Mutating a minibinder against a BlaI/MecI/CopY family regulator

The target is a BlaI/MecI/CopY family transcriptional regulator from Propionibacteriaceae.

Target sequence: MPILGDLEHAVMDVLWARHAPTPVRDVHEELARGREIAYTTVMTVLDRLAKKGVVARQLDGRAWLYEPARSRLDLHVATVNEALDGLTDEERSEVLRRVVSEAPLVAAVGDA

Starting binder sequence: SAEEALEEAADKEEEVFMEIFELREKGLGGDEEAVDSIAQGLVDVYAAFGKPSPSKEELKRILRRIAAMDDDEEDDFMIEYFQ

Backbone model:
């Protein structure tokens, strides 16, 4: 069940944007543009994400390459389902109905 | 070259960290050969980056501690200790 912390999400944003298997160094270089972050921190976060099934990794020569195993939408769906744990089927359906209804539409609210 | 040396050091660091992750995943904290081998790898990583290393005995103690952690504890510890 993949609830992601802020740093894990930042790593996933890099991987989703790369569209290719990515070595740790490239992930680190991208994150380091926007924050101070240790190389070992990136390695640890990638290992956590792999253990959660959120990324896949493979050894290519001497380098481990990482890529998403879950799409951004898949993770959002999982997050929503987790938030609904413990509800009956009827309650779950009503919550989802209200979410759709109450956010129909920034476009509708923005009445041109 | 200096760039090649840094790349080799980073490759070695990654290799050693993968061994640390495996040590904990497989519950090998009591395997003194594994602990000793990984501790030596860490010493070599510090040397490759030109940094003073903790003693090998300190690193072995840390590795045994890491091997006993659950996944959440390991993540927090690795991030803080190896900054």
């Amino acid at each position: 069940m993949p609830i992601l912390g802020d740093l894990e999400h930042a790593v996933m944003d890099v991987l989703w944007a790369r569209h290719a298997p990515t070595p740790v160094r490239d992930v680190h270089e991208e994150l380091a543009r926007g924050r101070e972050i240790a190389y070992t921190t990136v390695m640890t976060v990638l290992d956590r994400l792999a253990k959660k099934g959120v990324v896949a990794r493979q050894l290519d020569g001497r380098a481990w390459l990482y890529e998403p195993a879950r799409s951004r939408l898949d993770l959002h769906v999982a997050t929503v389902n987790e938030a609904l744990d413990g509800l009956t089927d009827e309650e779950r359906s009503e919550v989802l109905r209200r979410v759709v209804s109450e956010a129909p539409l920034v476009a509708a609210v923005g009445d041109a | 070259s200096a760039e090649e040396a840094l790349e080799e050091a980073a490759d070695k660091e990654e290799e050693v960290f993968m061994e640390i992750f495996e040590l904990r995943e497989k519950g090998l904290g009591g395997d003194e050969e594994a602990v000793d081998s990984i501790a030596q790898g860490l010493v070599d990583v510090y040397a490759a980056f030109g940094k003073p290393s903790p003693s090998k005995e300190e690193l072995k103690r840390i590795l045994r501690r890491i091997a006993a952690m659950d996944d959440d504890e390991e993540d927090d510890f690795m991030i803080e200790y190896f900054q």

Every structure here, and every verdict on whether a mutation helps, hurts or leaves binding alone, is computed rather than measured.

Q: The first step is Q83Y, at a binder loop residue that only grazes the target's A38 and T40. Is the variant predicted to bind more tightly or more loosely than the starting design?

A: More loosely. The tyrosine variant cannot be placed on the target with confidence, so there are no contacts to explain why. The starting design remains the incumbent, the best so far and the base for the next mutation.

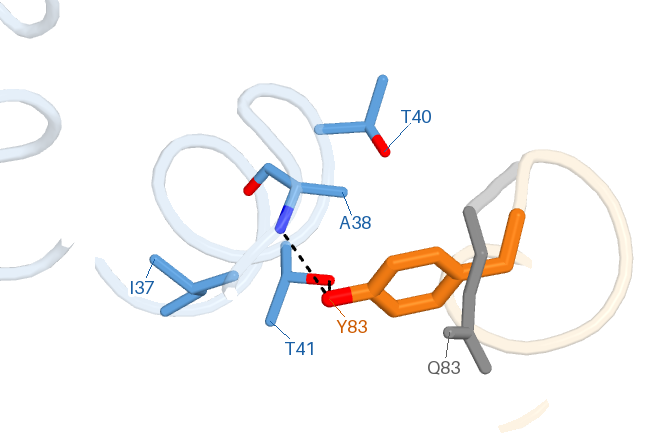
Q83Y near target I37, A38, T40 and T41, with the old side chain gray, the new one orange and target residues blue. Throughout, dashed lines are the polar contacts of just the one model drawn; the text goes by what most predictions agree on, which may be fewer bonds.

Q: D71E lengthens an acidic side chain in the binder's fourth helix that just brushes target K51. Does it make a better binder?

A: No, it is predicted to be about the same. E71 lightly touches target R48 and K51, and keeping the same charge in so loose a contact probably changes little. D71 stays.

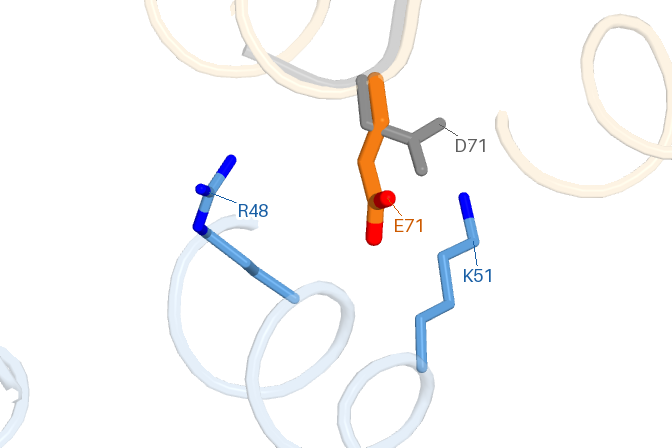
D71E beside target R48 and K51.

Q: F21H changes a phenylalanine in the binder's first helix that rests against target M43, T44 and D47. Does it tend to improve or spoil binding?

A: It is predicted to spoil it, and no reliable bound arrangement emerges. Histidine is smaller and more polar, so it may cover this stretch of target helix less well. The incumbent keeps F21.

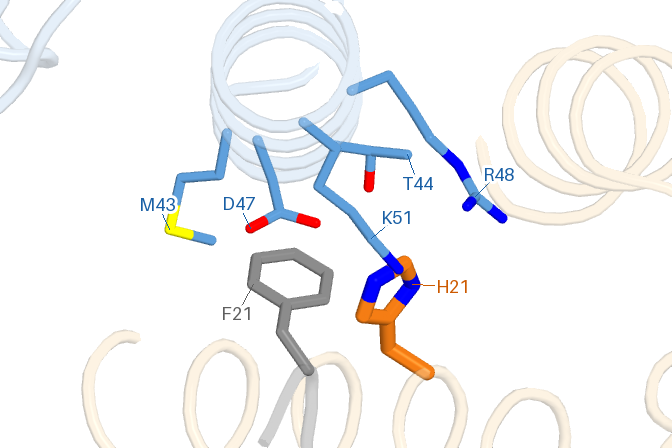
F21H with target M43, T44, D47, R48 and K51.

Q: F82Y adds a hydroxyl to a ring in the binder's fourth helix that skims target T40. Does predicted binding go up, go down or stay flat?

A: Down, so the mutation is dropped. The site may have no good place for a polar group on the ring, though without a trustworthy model of the complex that is a guess.

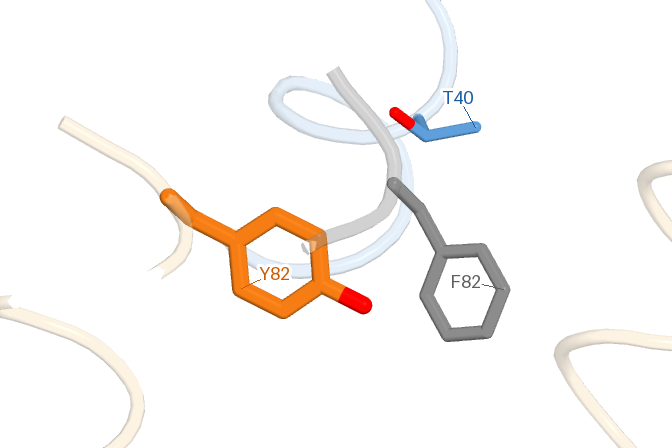
F82Y, laid onto the earlier design's pose, beside target T40.

Q: M18E puts a charge in the binder's first helix, where methionine lies against the target's strand residues R57 and W64. Should we expect tighter or looser binding?

A: Looser, by the prediction, and the variant's position on the target is uncertain. Glutamate could in principle pair with target R57, but methionine's nonpolar contact with the arginine and tryptophan is probably worth more. M18 stays.

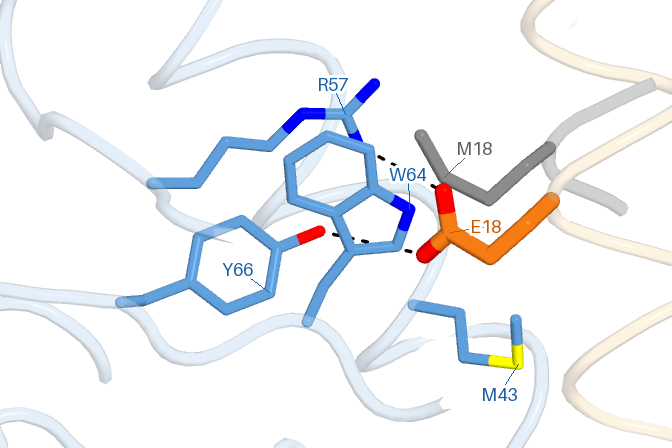
M18E among target M43, R57, W64 and Y66.

Q: E13L replaces a glutamate in the binder's first helix that leans on target M43. Is the result a better binder?

A: Yes, it is predicted to be. L13 keeps the contact with target M43 and also reaches T40. A nonpolar side chain likely suits the methionine and the threonine's methyl group better than a charged one does. E13L joins the incumbent.

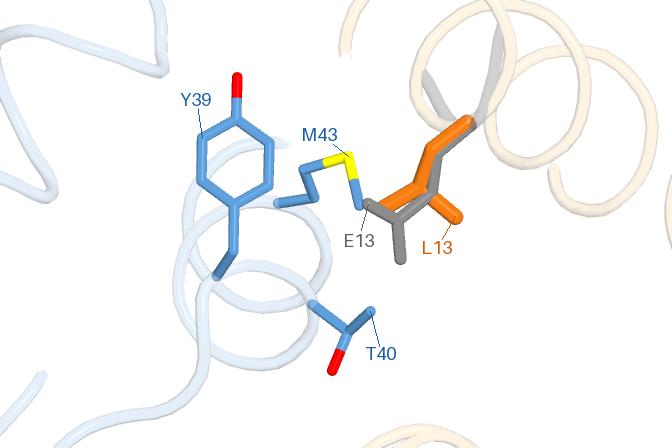
E13L with target Y39, T40 and M43.

Q: E33A trims a glutamate in the binder's second helix that has no consistent contact with the target. Does it improve or spoil predicted binding?

A: It seems to do neither. Alanine makes no lasting contact either, which fits a position outside the interface. The mutation is not carried forward.

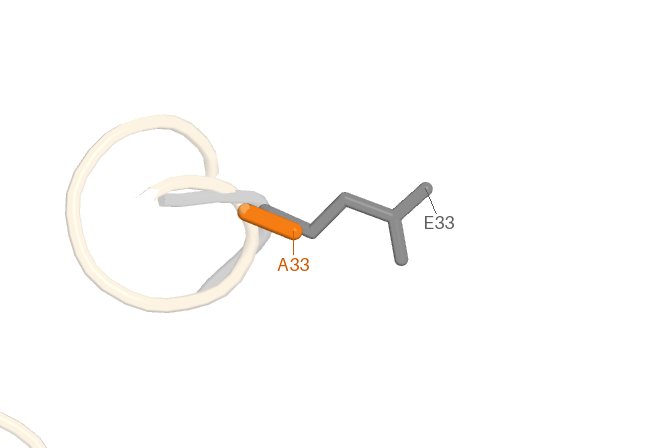
E33A, with no target residue close enough to draw.

Q: F21Y adds a hydroxyl to the binder ring that sits on target M43, T44 and D47. Up, down or flat for predicted binding?

A: Down. Y21 hydrogen-bonds to the backbone of target M43 and still meets D47, but its packing against M43 and T44 is gone. Binder E14 also trades its contact with target W64 for a hydrogen bond to Y39. The new bonds apparently fail to repay the lost packing, and F21 stays.

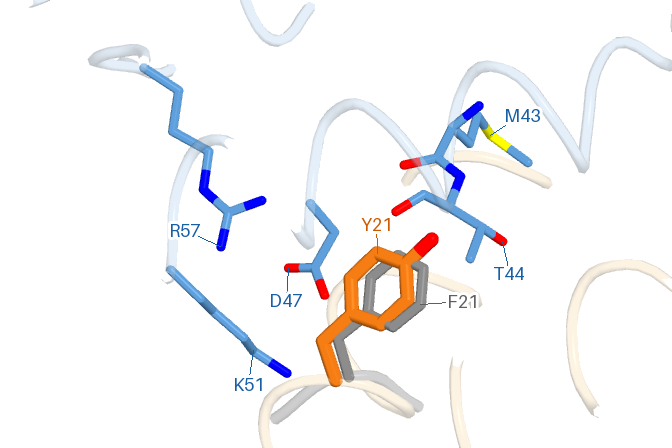
F21Y with target M43, T44, D47, K51 and R57.

Q: F21R swaps that same ring, over target M43, T44 and D47, for a long, positively charged side chain. Is modelled binding tighter or looser than the incumbent's?

A: Looser. R21 lies against target D47 and forms a salt bridge with it, but gives up M43 and T44 and comes near the positive K51. Binder E14 again shifts from target W64 to Y39, and binder D75 replaces E74 as the acid close to target D47. Lost packing and repulsion probably outweigh the salt bridge, and the incumbent stands.

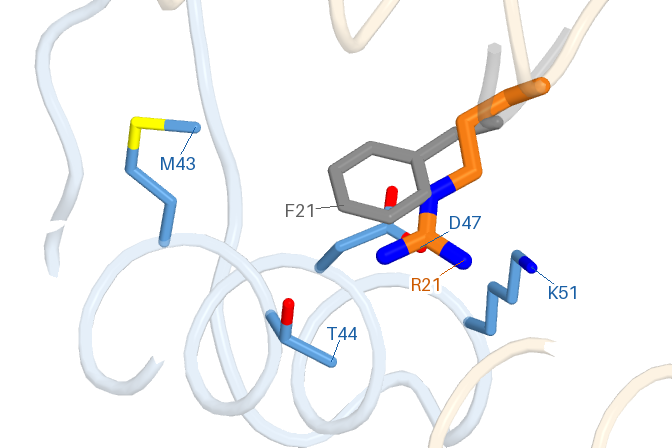
F21R with target M43, T44, D47 and K51.

Q: E14M removes the charge from a residue in the binder's first helix that nestles against target M43 and W64. Does it make a better binder?

A: No, it is predicted to make a far worse one, and it is discarded. Methionine looks like a reasonable match for those neighbours, but the variant has no dependable bound structure to show what goes amiss.

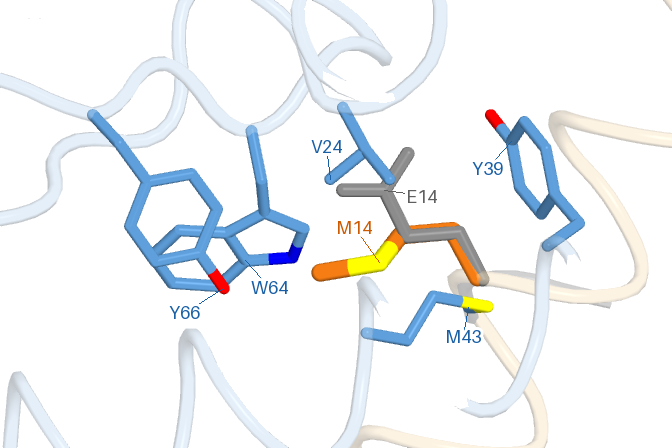
E14M among target V24, Y39, M43, W64 and Y66.

Q: E14H puts a polar ring in place of that glutamate, next to target M43 and W64. Does it tend to improve or spoil binding?

A: It spoils predicted binding. H14 touches target V24, M43, W64 and Y66 and hydrogen-bonds to Y66, while binder D71 gains a salt bridge with target K51. These richer contacts do not explain the loss. E14 stays.

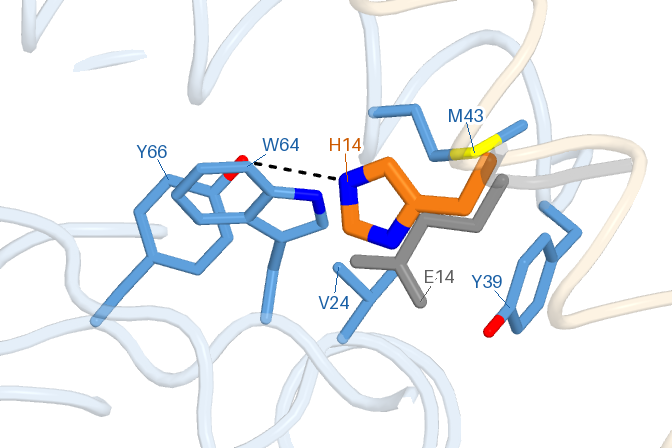
E14H among target V24, Y39, M43, W64 and Y66.

Q: F21W enlarges the binder ring that covers target M43, T44 and D47. Is computed binding up, down or flat?

A: Flat. W21 holds target M43 and D47 but not T44. Binder A10 and E14 gain contacts with target Y39, while E14 leaves target W64, binder D72 loses its salt bridge to target R48, and binder D75 nears the like-charged target D47. A large, mostly nonpolar ring seems acceptable here, with gains and losses roughly cancelling. The incumbent keeps F21.

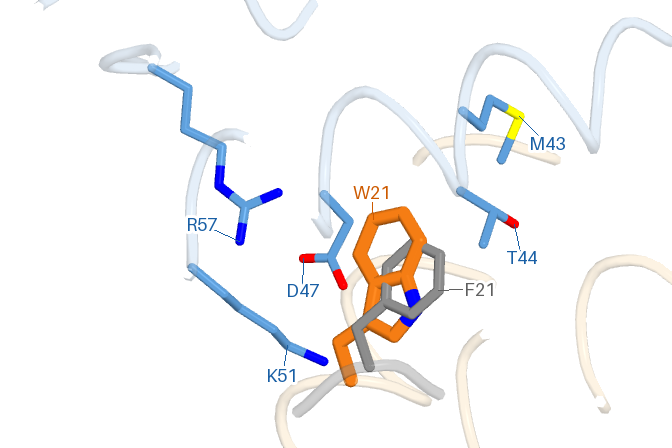
F21W with target M43, T44, D47, K51 and R57.

Q: E14F sets a nonpolar ring where the binder's glutamate meets target M43 and W64. Does this step bind more tightly or more loosely?

A: Far more loosely, according to the prediction, and no convincing complex results. The rigid ring may be too bulky, or the acidic group may matter in a way the contacts do not show. The mutation is dropped.

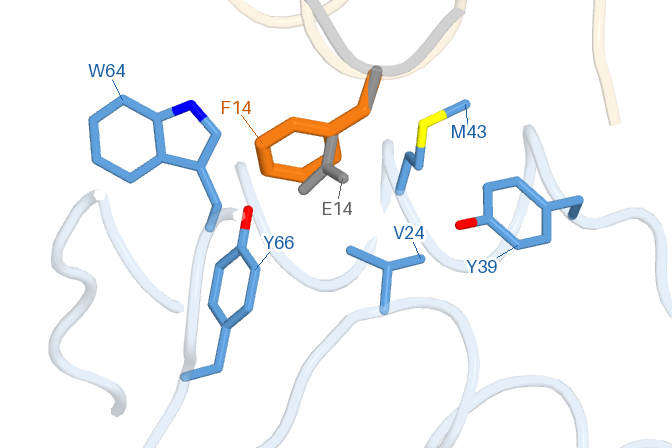
E14F, laid onto the earlier design's pose, with target V24, Y39, M43, W64 and Y66.

Q: In the incumbent, binder F82 now presses against target T40 and hydrogen-bonds to it through the backbone. Does F82L make a better binder?

A: No, a worse one is predicted. L82 only grazes target T40. Binder D72 and E74 lose their salt bridges to target R48 and K51, although binder E25 now touches K51 and E74 is no longer near target D47. With tyrosine also faring worse, phenylalanine's size and unadorned ring may help seat this helix. F82 stays.

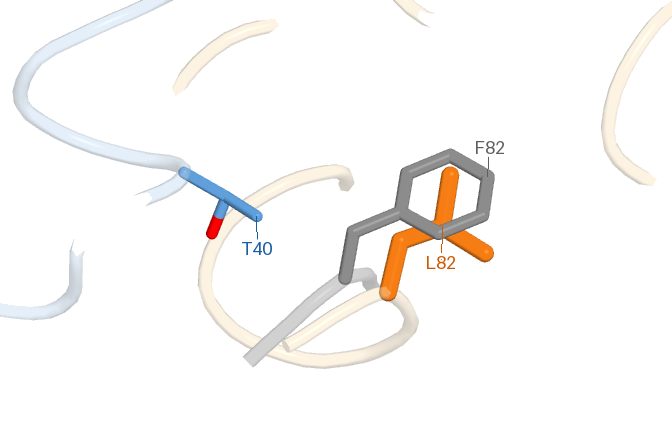
F82L beside target T40.

Q: D75S removes an acid in the binder's fourth helix that contacts target T44 and R48 and forms a salt bridge with R48. Does it improve or spoil binding?

A: It is predicted to improve it. S75 makes only glancing contact with target T44 and R48, so the contacts offer no clear explanation. One possibility is that holding a charge in the interface, not far from target D47, costs more than the salt bridge returns. D75S is carried forward alongside E13L.

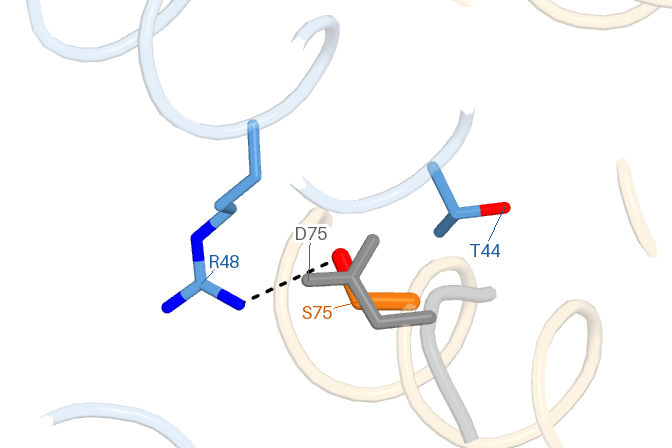
D75S with target T44 and R48.

Q: E14L puts a branched, nonpolar side chain where the binder's glutamate touches target M43 and W64. Up, down or flat for predicted binding?

A: Down. L14 keeps those contacts and adds target V24, but binder F21 comes off target M43. That shift may contribute, although the losses with methionine, histidine and phenylalanine suggest that something about glutamate itself is preferred. E14 stays.

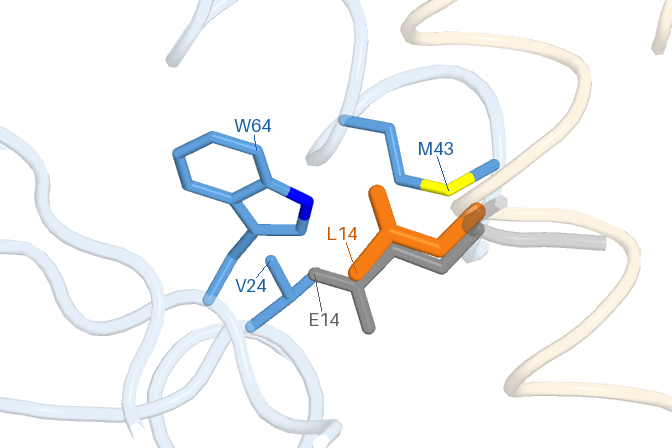
E14L with target V24, M43 and W64.

Q: L13I changes only the branching of the binder side chain that rests on target T40 and M43. Is binding expected to be tighter or looser?

A: Looser, in the model. I13 retains target M43 but loses T40. Isoleucine branches closer to the backbone, and its shape probably spans this patch less well. The incumbent keeps L13.

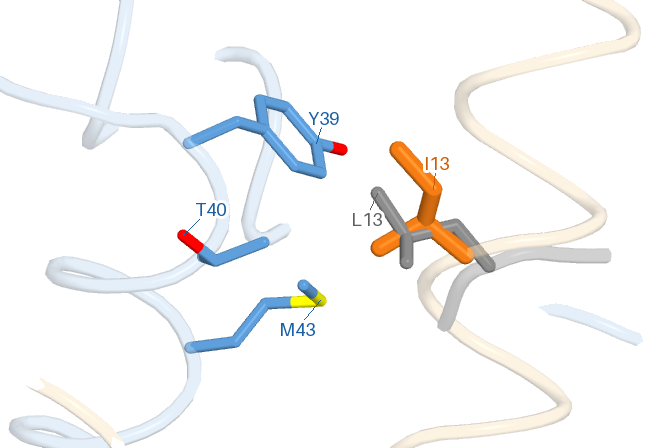
L13I with target Y39, T40 and M43.

Q: M78H replaces a methionine in the binder's fourth helix that lies against target T44. Does it make a better binder?

A: No, the prediction is far worse. H78 still meets target T44, but binder I79 loses its own contact there, and binder E74 loses its salt bridge to target K51. A stiff, polar ring may unsettle neighbours that flexible methionine accommodates. M78 stays.

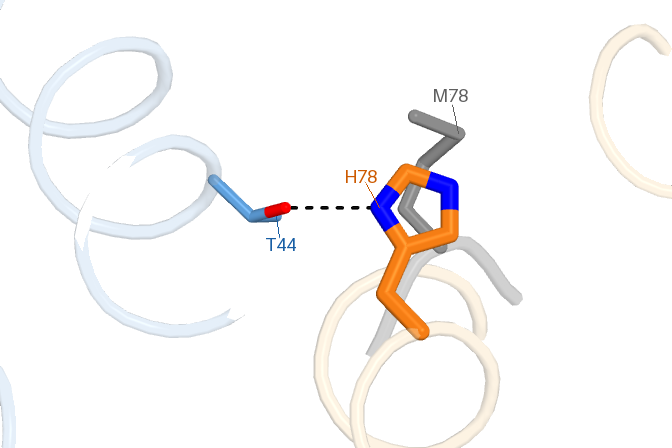
M78H beside target T44.

Q: R24H changes an arginine in the binder's first helix that sits close to the target's K51, also positive. Does it improve or spoil binding?

A: It improves predicted binding. H24 hydrogen-bonds to target K51, although binder E74 loses its salt bridge to that lysine. Histidine is mostly neutral, so the likely gain is a repulsion replaced by a favorable contact. R24H joins the incumbent.

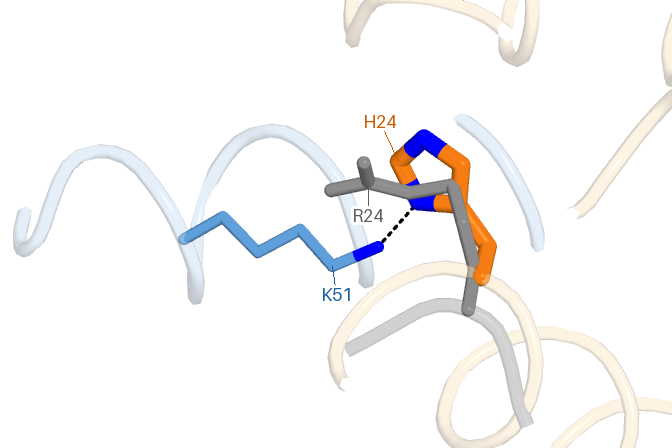
R24H beside target K51.

The best design overall is E13L/R24H/D75S, which is predicted to bind far better than the start.

Final binder sequence: SAEEALEEAADKLEEVFMEIFELHEKGLGGDEEAVDSIAQGLVDVYAAFGKPSPSKEELKRILRRIAAMDDDEESDFMIEYFQ

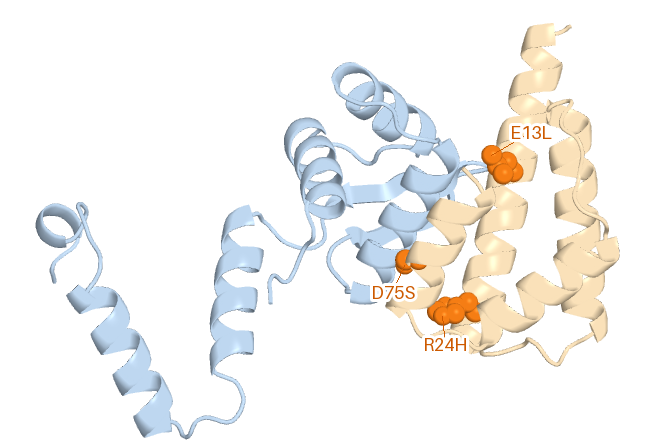
The whole final complex, with the target pale blue, the binder pale orange and the side chains of E13L/R24H/D75S as orange spheres.

The predictions favor a binder that lays nonpolar side chains over the target helix around T40, M43 and T44. On the binder's first helix, that means leucine at 13, the untested F17, and phenylalanine at 21, where tryptophan does about as well. Binder M18 extends the surface to target R57 and W64. On the binder's fourth helix, M78, the untested I79 and F82 together cover target T40, T41 and T44.

Around that core, the predictions favor glutamate at binder position 14, histidine at 24 facing target K51, and serine over aspartate at 75. The final model also has salt bridges from binder D11 to target R62, and from binder D71 and D72 to target R48.

They disfavor histidine, tyrosine or arginine at binder position 21, isoleucine at 13, an acid at 18, histidine at 78, leucine or tyrosine at 82, tyrosine at 83, and every replacement tried at 14. A positive charge beside target K51 also looks best avoided, as does a new hydrogen bond or salt bridge that comes at the expense of packing on target M43 and T44.